Interviewer: What is the target?

Designer: A protein from Acetobacteraceae annotated as an aspartyl-tRNA amidotransferase, possibly just one domain of it.

Interviewer: And the site?

Designer: A helical surface rich in charged side chains, together with the adjoining loop. The binder is a nanobody.

Interviewer: Here is the target sequence: MSLREQITAATKSAMLARDAARTSTLRMIQARLKDTDIAARPSGVTEVPDAEIFAMLRSMIKSRRDSVTLYRQGGREELAAKEEAEIAVIEEFLPQTLTGPALDMGQASGVVKAALS

And the starting nanobody: QVQLQESGGGLVQPGGSLRLSCAASGLDISYYFGSWYRQAPGKERELVATTTRLGLVTQYADSVKGRFTISRDNAKNTVSLQMNSLKPEDTAVYYCNLRKSYGRGAENYWGQGTQVTVSS

In silico complex, binder last:
Amino acid sequence: MSLREQITAATKSAMLARDAARTSTLRMIQARLKDTDIAARPSGVTEVPDAEIFAMLRSMIKSRRDSVTLYRQGGREELAAKEEAEIAVIEEFLPQTLTGPALDMGQASGVVKAALS
Amino acid sequence: QVQLQESGGGLVQPGGSLRLSCAASGLDISYYFGSWYRQAPGKERELVATTTRLGLVTQYADSVKGRFTISRDNAKNTVSLQMNSLKPEDTAVYYCNLRKSYGRGAENYWGQGTQVTVSS
Repeated sequence: MSLREQITAATKSAMLARDAARTSTLRMIQARLKDTDIAARPSGVTEVPDAEIFAMLRSMIKSRRDSVTLYRQGGREELAAKEEAEIAVIEEFLPQTLTGPALDMGQASGVVKAALS
Repeated sequence: QVQLQESGGGLVQPGGSLRLSCAASGLDISYYFGSWYRQAPGKERELVATTTRLGLVTQYADSVKGRFTISRDNAKNTVSLQMNSLKPEDTAVYYCNLRKSYGRGAENYWGQGTQVTVSS
């Protein structure tokens, strides 16, 4: 099953489970993917490959991590937690090897090179 | 208190199979990436397989693709590694790892390891 198909199936599953917050996040992922596909059309691409979907997901996570930082600086822990819940949903489709600079190699004893090098 | 207990290691002949299991207590694994690492004598610990918190996406080291399968059962709080077509090069201590990439403080947990030996 392709990454695109997994996102669609997860959205349907969240709707059937009536998980409103998860559904909202999955719909945002699908909307961003549609925009990403549209942006690729001048290059002759109708649907971007998985590598571009991973890059899109990394960008969505970075935006949310920036928001968490601002919310915590302002004492808005509830809003920070909401952003982190959205990160958790996005990370269902982004393996830890592709989470980029947010992977903290210094916090795990015996951390191996495969995650970042 | 968080504990990860690996099991299922042992001695097996080349071409054989083993299934490793990692039972977690003291946390809900559904919030964590699940991974298996291995370390052979004199070598650095290397990532073998990883899966996202609901198991929707998996990645494997090139050396094990097509032979190993990572899986998770969040209801049973376990992560597993099915190892088929084992080779002497797979001989190592295998470690379960649970990692959460967000939240307050570092959350990166390791099991104590289980030995896998592939020898004729």

How should we read what follows?

Designer: Numbering is sequential along each chain, without an antibody scheme. The structures and effects on binding are a model's predictions, plausible guesses rather than measurements.

Interviewer: The first trial is Phe33→Leu, in the binder's CDR1. What happens?

Designer: It scores far below the starting design. The phenylalanine rests against the target's Glu91, Pro95, Gln96 and Thr99, whereas the leucine variant finds no reliable placement. Keeping the position hydrophobic is apparently not enough.

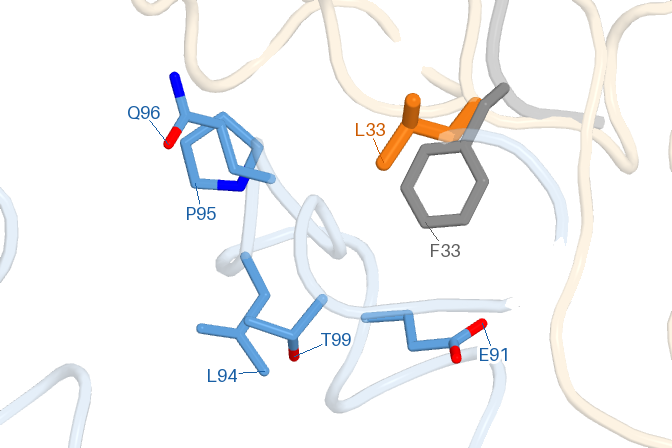
Phe33→Leu near target Glu91, Pro95 and Gln96, with the old side chain gray, the new one orange and target residues blue. Dashes in these pictures mark polar contacts in a single prediction; the discussion ignores those that don't recur across predictions.

Interviewer: What about Gly103→Leu, in CDR3?

Designer: It underperforms badly in silico. The glycine's backbone hydrogen-bonds to target Glu84, and with leucine the complex becomes uncertain. The loop may need glycine's small size or conformational freedom.

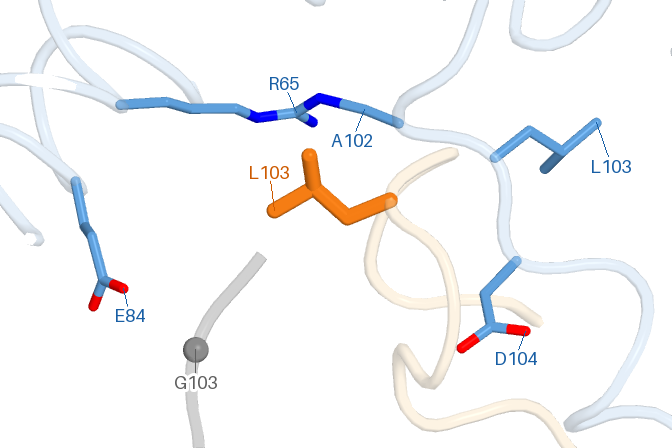
Gly103→Leu, laid onto the earlier pose near target Arg65 and Glu84.

Interviewer: And Arg53→Lys, in CDR2?

Designer: That scores far below the start. Arginine forms a salt bridge with target Glu92, lies against Ala88 and hydrogen-bonds to its backbone. Lysine keeps the charge but yields no convincing complex, suggesting that arginine's broad, branched tip matters.

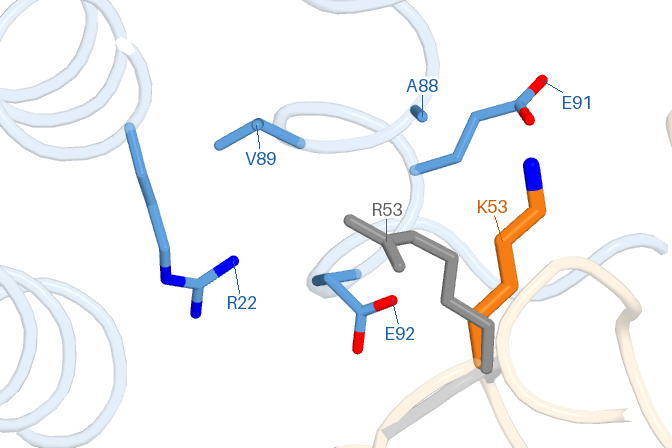
Arg53→Lys, superimposed on the earlier pose near target Ala88 and Glu92.

Interviewer: How does Arg104→Tyr fare, in CDR3?

Designer: It underperforms by a wide margin, with no dependable binding arrangement. The arginine sits near the target's like-charged Arg72 but pairs with Glu77. That salt bridge may outweigh the repulsion.

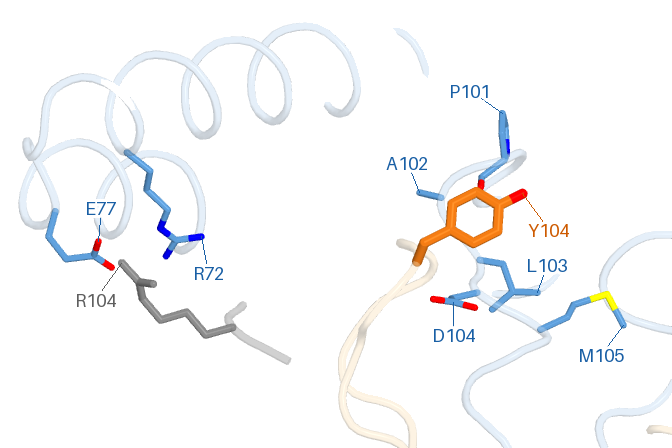
Arg104→Tyr, laid onto the earlier pose near target Arg72 and Glu77.

Interviewer: What comes of Tyr102→Trp/Glu107→Tyr, both in CDR3?

Designer: The pair scores about level with the start, which remains the running best. Tryptophan keeps tyrosine's packing on target Glu84, Ile87 and Ala88 and adds a hydrogen bond to Glu91. Neither residue at 107 holds a steady contact. The binder shifts, trading framework contacts with target Val112 and Ala114 for one with Met105.

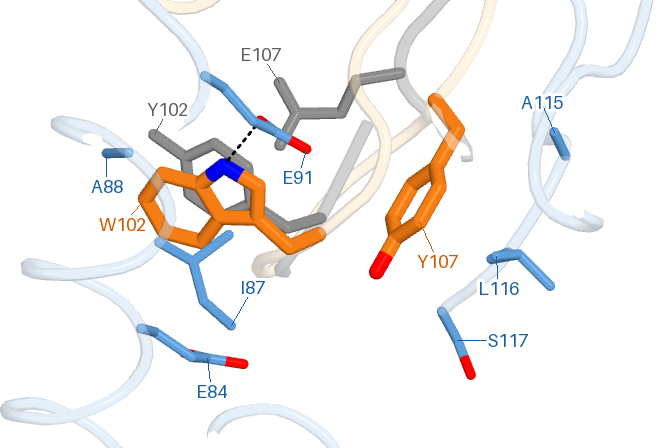
Tyr102→Trp/Glu107→Tyr, with target Glu84, Ile87, Ala88, Glu91 and Leu116.

Interviewer: And Phe33→Gln/Asn108→Phe, spanning CDR1 and CDR3?

Designer: This outperforms the start in silico and becomes the running best. Gln33 still lies against target Pro95 and Gln96, and adds a hydrogen bond to the Gln96 backbone, which leucine's side chain could not offer. Asn108 only grazed the target, while Phe108 meets its Ala102 and Val112.

The binder also moves: its Ser35 releases target Gln96, its Tyr37 hydrogen-bonds to the Leu98 backbone, and its Leu47 settles on Thr97. Neither substitution can take the credit alone.

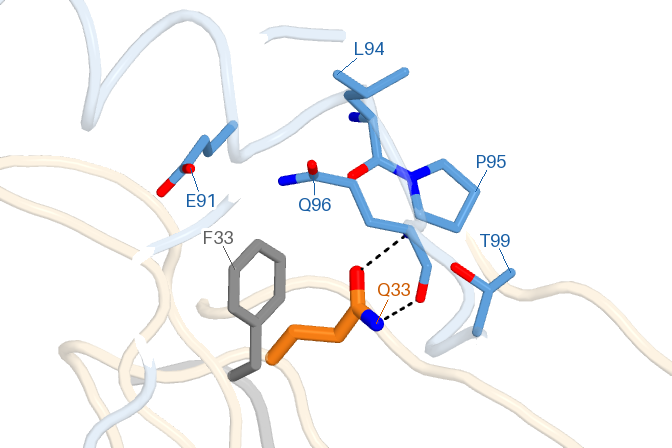
Phe33→Gln beside target Pro95, Gln96 and Thr99.

Interviewer: What does Tyr109→Pro do, at the end of CDR3?

Designer: It scores far below the running best, leaving the binder's placement unresolved. Tyrosine only brushes target Gly110 and Val111, so lost packing explains little. Proline may distort the backbone at the loop's base.

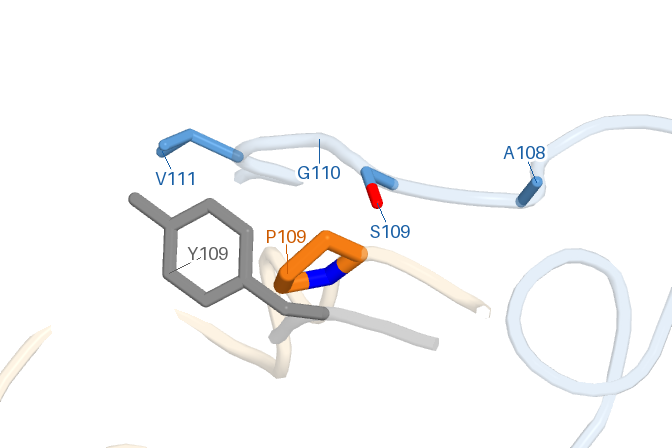
Tyr109→Pro, superimposed on the earlier pose near target Gly110 and Val111.

Interviewer: How about Glu107→Tyr by itself?

Designer: It scores above the running best and is carried forward. Where glutamate had no lasting contact, tyrosine packs against target Val111 and Leu116 and forms a main-chain hydrogen bond with Gly110, although binder Ser101 loses its bond to Arg65. Tyr107 made no such contacts when paired with Trp102 in the starting design, so context seems to matter.

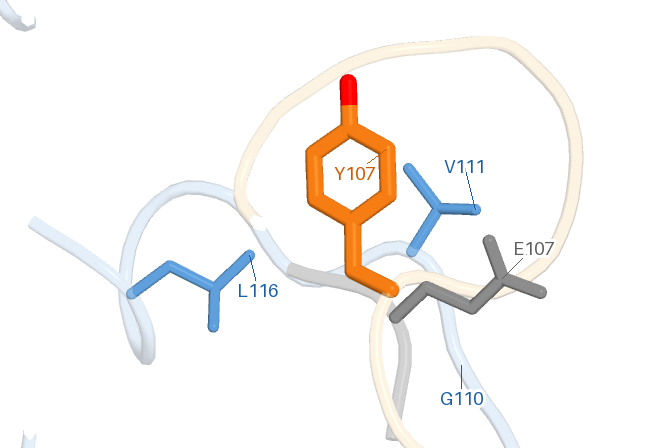
Glu107→Tyr with target Gly110, Val111 and Leu116.

Interviewer: And Thr52→Ser/Ser101→Tyr, in CDR2 and CDR3?

Designer: Together they underperform heavily, and no credible complex emerges. Thr52 hydrogen-bonds to the backbone of target Glu92 and packs on Glu92, Leu94 and Pro95, while Ser101 hydrogen-bonds to Glu91. Losing threonine's methyl group, crowding the serine's position, or both could be responsible.

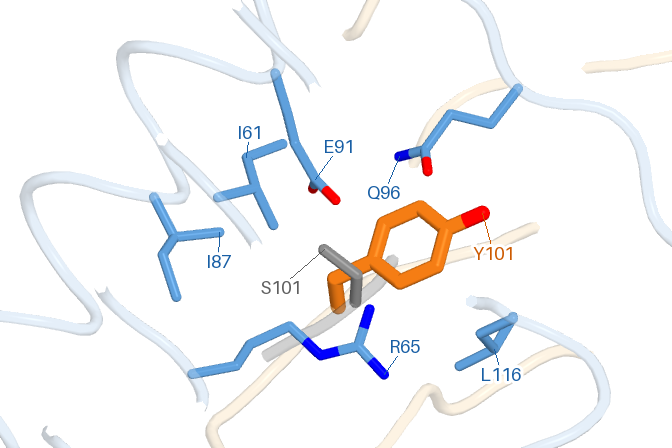
Ser101→Tyr, laid onto the earlier pose near target Arg65, Ile87 and Glu91.

Interviewer: What happens with Tyr102→Ile?

Designer: It scores below the running best. The ring spans target Glu84, Ile87, Ala88 and Glu91, but isoleucine keeps no steady contact, and binder Arg53 loses hold of Ala88 too. Since tryptophan also covered this patch, a broad aromatic side chain probably suits the helix face.

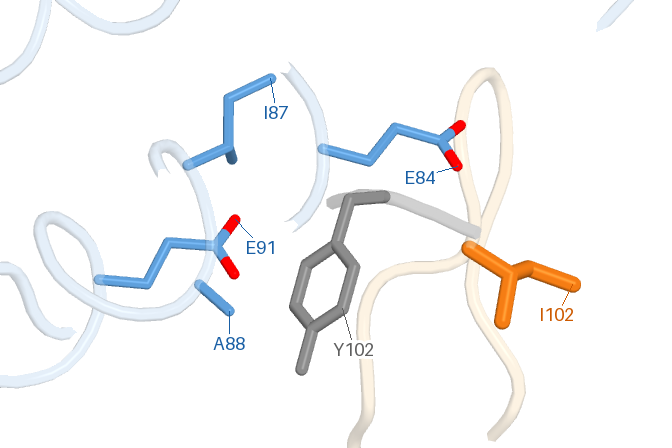
Tyr102→Ile with target Glu84, Ile87, Ala88 and Glu91.

Interviewer: What of Gln59→Leu/Tyr107→Glu, in CDR2 and CDR3?

Designer: The pair underperforms in silico. Leu59 touches target Pro95 just as glutamine did, while Glu107 gives up the contacts with Gly110, Val111 and Leu116. Undoing the earlier gain at 107 is a likely cause, though leucine may contribute.

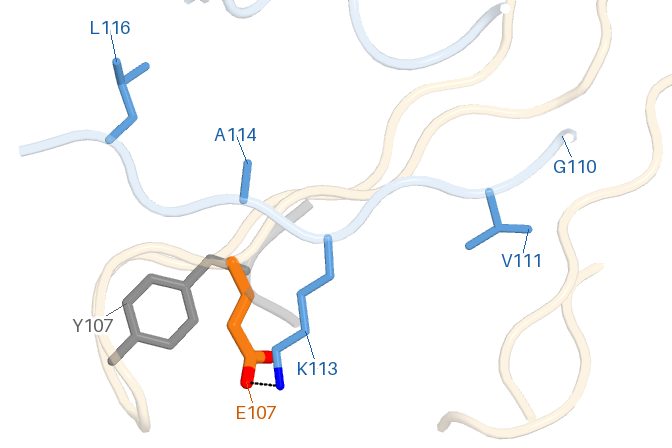
Tyr107→Glu near target Gly110, Val111 and Leu116.

Interviewer: And Tyr107→Gln?

Designer: It outperforms the running best and takes its place. The contacts don't explain why: glutamine gives up tyrosine's interactions and merely grazes target Arg65, and binder Arg99 loses a hydrogen bond to Gln96. Both tyrosine and glutamine improve on glutamate, so removing the negative charge may matter more than packing.

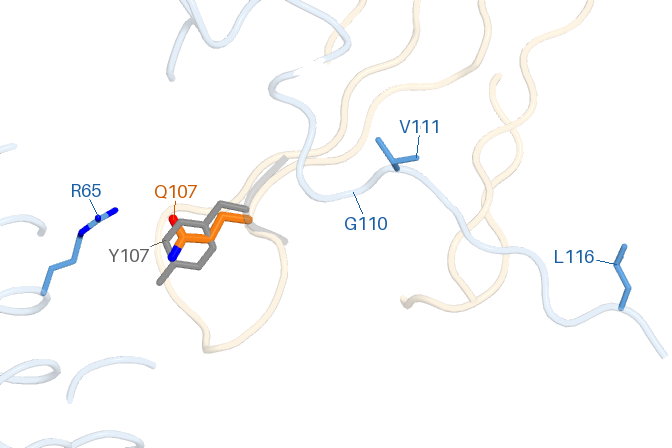
Tyr107→Gln with target Arg65, Gly110, Val111 and Leu116.

Interviewer: How does Arg53→Trp/Gln59→Tyr do, both in CDR2?

Designer: It scores far below the running best, with no trustworthy placement. Tryptophan cannot reproduce arginine's salt bridge to target Glu92, and tyrosine adds bulk where Gln59 meets Pro95. The lysine result makes position 53 the likelier cause, but this trial cannot separate them.

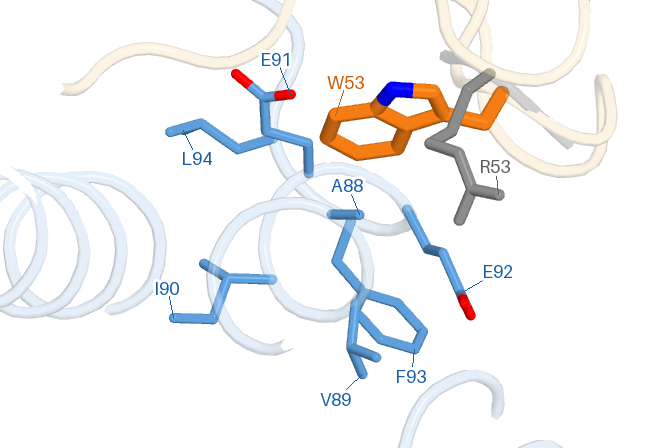
Arg53→Trp, superimposed on the earlier pose near target Ala88, Glu91 and Glu92.

Interviewer: What about Ser101→Pro?

Designer: It underperforms severely. Serine hydrogen-bonds to target Arg65 and Glu91 through its backbone, and to Glu91 through its hydroxyl. Proline, with neither an amide hydrogen nor a hydroxyl, merely rests on Glu91. Binder Arg53 also leaves Ala88 and approaches the positive Arg22, so the disruption appears to spread.

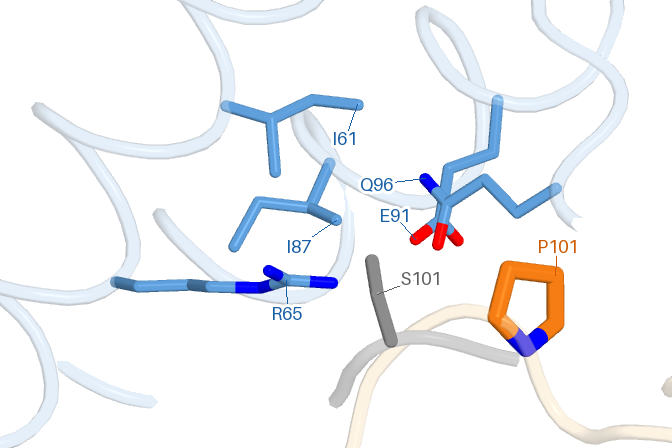
Ser101→Pro with target Arg65, Glu91 and Gln96.

Interviewer: And Tyr102→Phe/Tyr109→Met?

Designer: That variant scores below the running best. Phe102 keeps target Ile87, Ala88 and Glu91 but loses Glu84, hinting that the hydroxyl extends the ring's reach. Met109 drops tyrosine's contact with Gly110. Either loss could matter.

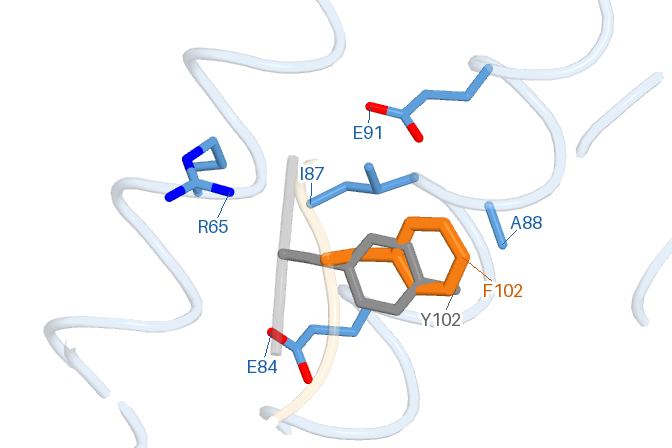
Tyr102→Phe with target Glu84, Ile87, Ala88 and Glu91.

Interviewer: What does Arg53→Asn give?

Designer: A design that scores far below the running best. Short, neutral asparagine only skims target Glu92, losing the salt bridge, the Ala88 backbone bond and the packing along the helix. Taken with lysine, this suggests the position needs arginine's charge, reach and shape together.

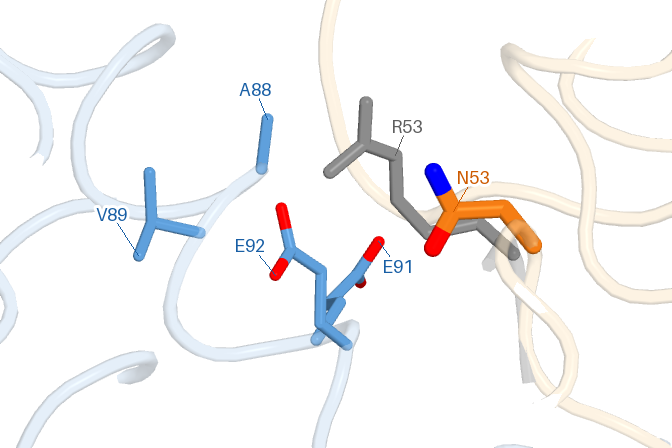
Arg53→Asn with target Ala88, Glu91 and Glu92.

Interviewer: How about Val57→Glu/Gly103→Asn, in CDR2 and CDR3?

Designer: They underperform by a large margin, and the model cannot place the binder reliably. Val57 lies on target Phe93 and Pro95, a nonpolar patch probably unfriendly to glutamate. Replacing Gly103 may again disturb its backbone bond to Glu84. Their effects can't be separated.

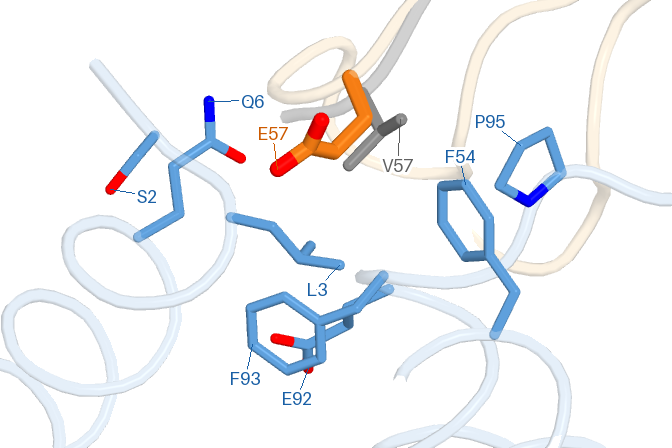
Val57→Glu, laid onto the earlier pose near target Phe93 and Pro95.

Interviewer: And Thr52→Ile?

Designer: It scores far below the running best and gives no settled complex. Isoleucine is larger and lacks the hydroxyl that bonds to the target's Glu92 backbone. The serine-containing pair also fared badly, so threonine may supply both the hydrogen bond and a snug fit against Leu94 and Pro95.

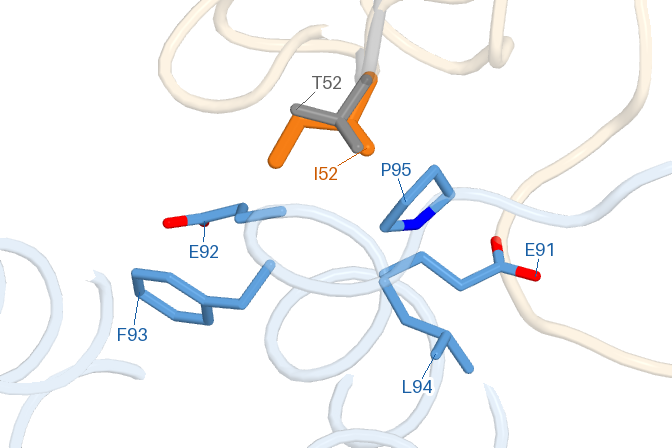
Thr52→Ile, superimposed on the earlier pose near target Glu92, Leu94 and Pro95.

Interviewer: Which design comes out best overall?

Designer: The one carrying Phe33→Gln/Glu107→Gln/Asn108→Phe relative to the start. It scores far above the starting design, with a confidently predicted interface.

Its sequence is: QVQLQESGGGLVQPGGSLRLSCAASGLDISYYQGSWYRQAPGKERELVATTTRLGLVTQYADSVKGRFTISRDNAKNTVSLQMNSLKPEDTAVYYCNLRKSYGRGAQFYWGQGTQVTVSS

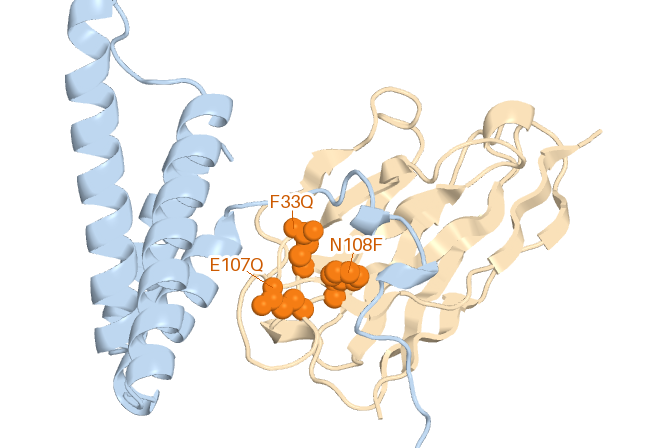
The final complex, with the target pale blue, the binder pale orange and side chains that differ from the start as orange spheres.

Interviewer: So what does this target want from a binder?

Designer: The predictions favor a close polar fit along the target helix from Glu84 to Glu92. On the binder, that means arginine at 53 for Ala88 and Glu92, threonine at 52 for the Glu92 backbone, serine at 101 for Glu91, a broad aromatic at 102, preferably tyrosine, and glycine at 103 beside Glu84. Arg104 supplies a further salt bridge to target Glu77.

Beyond the helix, binder Leu56 and Val57 cover target Phe93, and framework Tyr37 and Trp110 meet Leu98 and Leu103. Gln33, bonded to the target's Gln96 backbone, is favored together with Phe108, which ends up making a main-chain bond to Gly110. Position 107 does best with neutral glutamine, despite little contact.

The predictions argue against proline at 101 or 109, leucine at 33, glutamate at 107, and replacing Thr52, Gly103 or either of those arginines, even when the substitution looks as mild as arginine to lysine.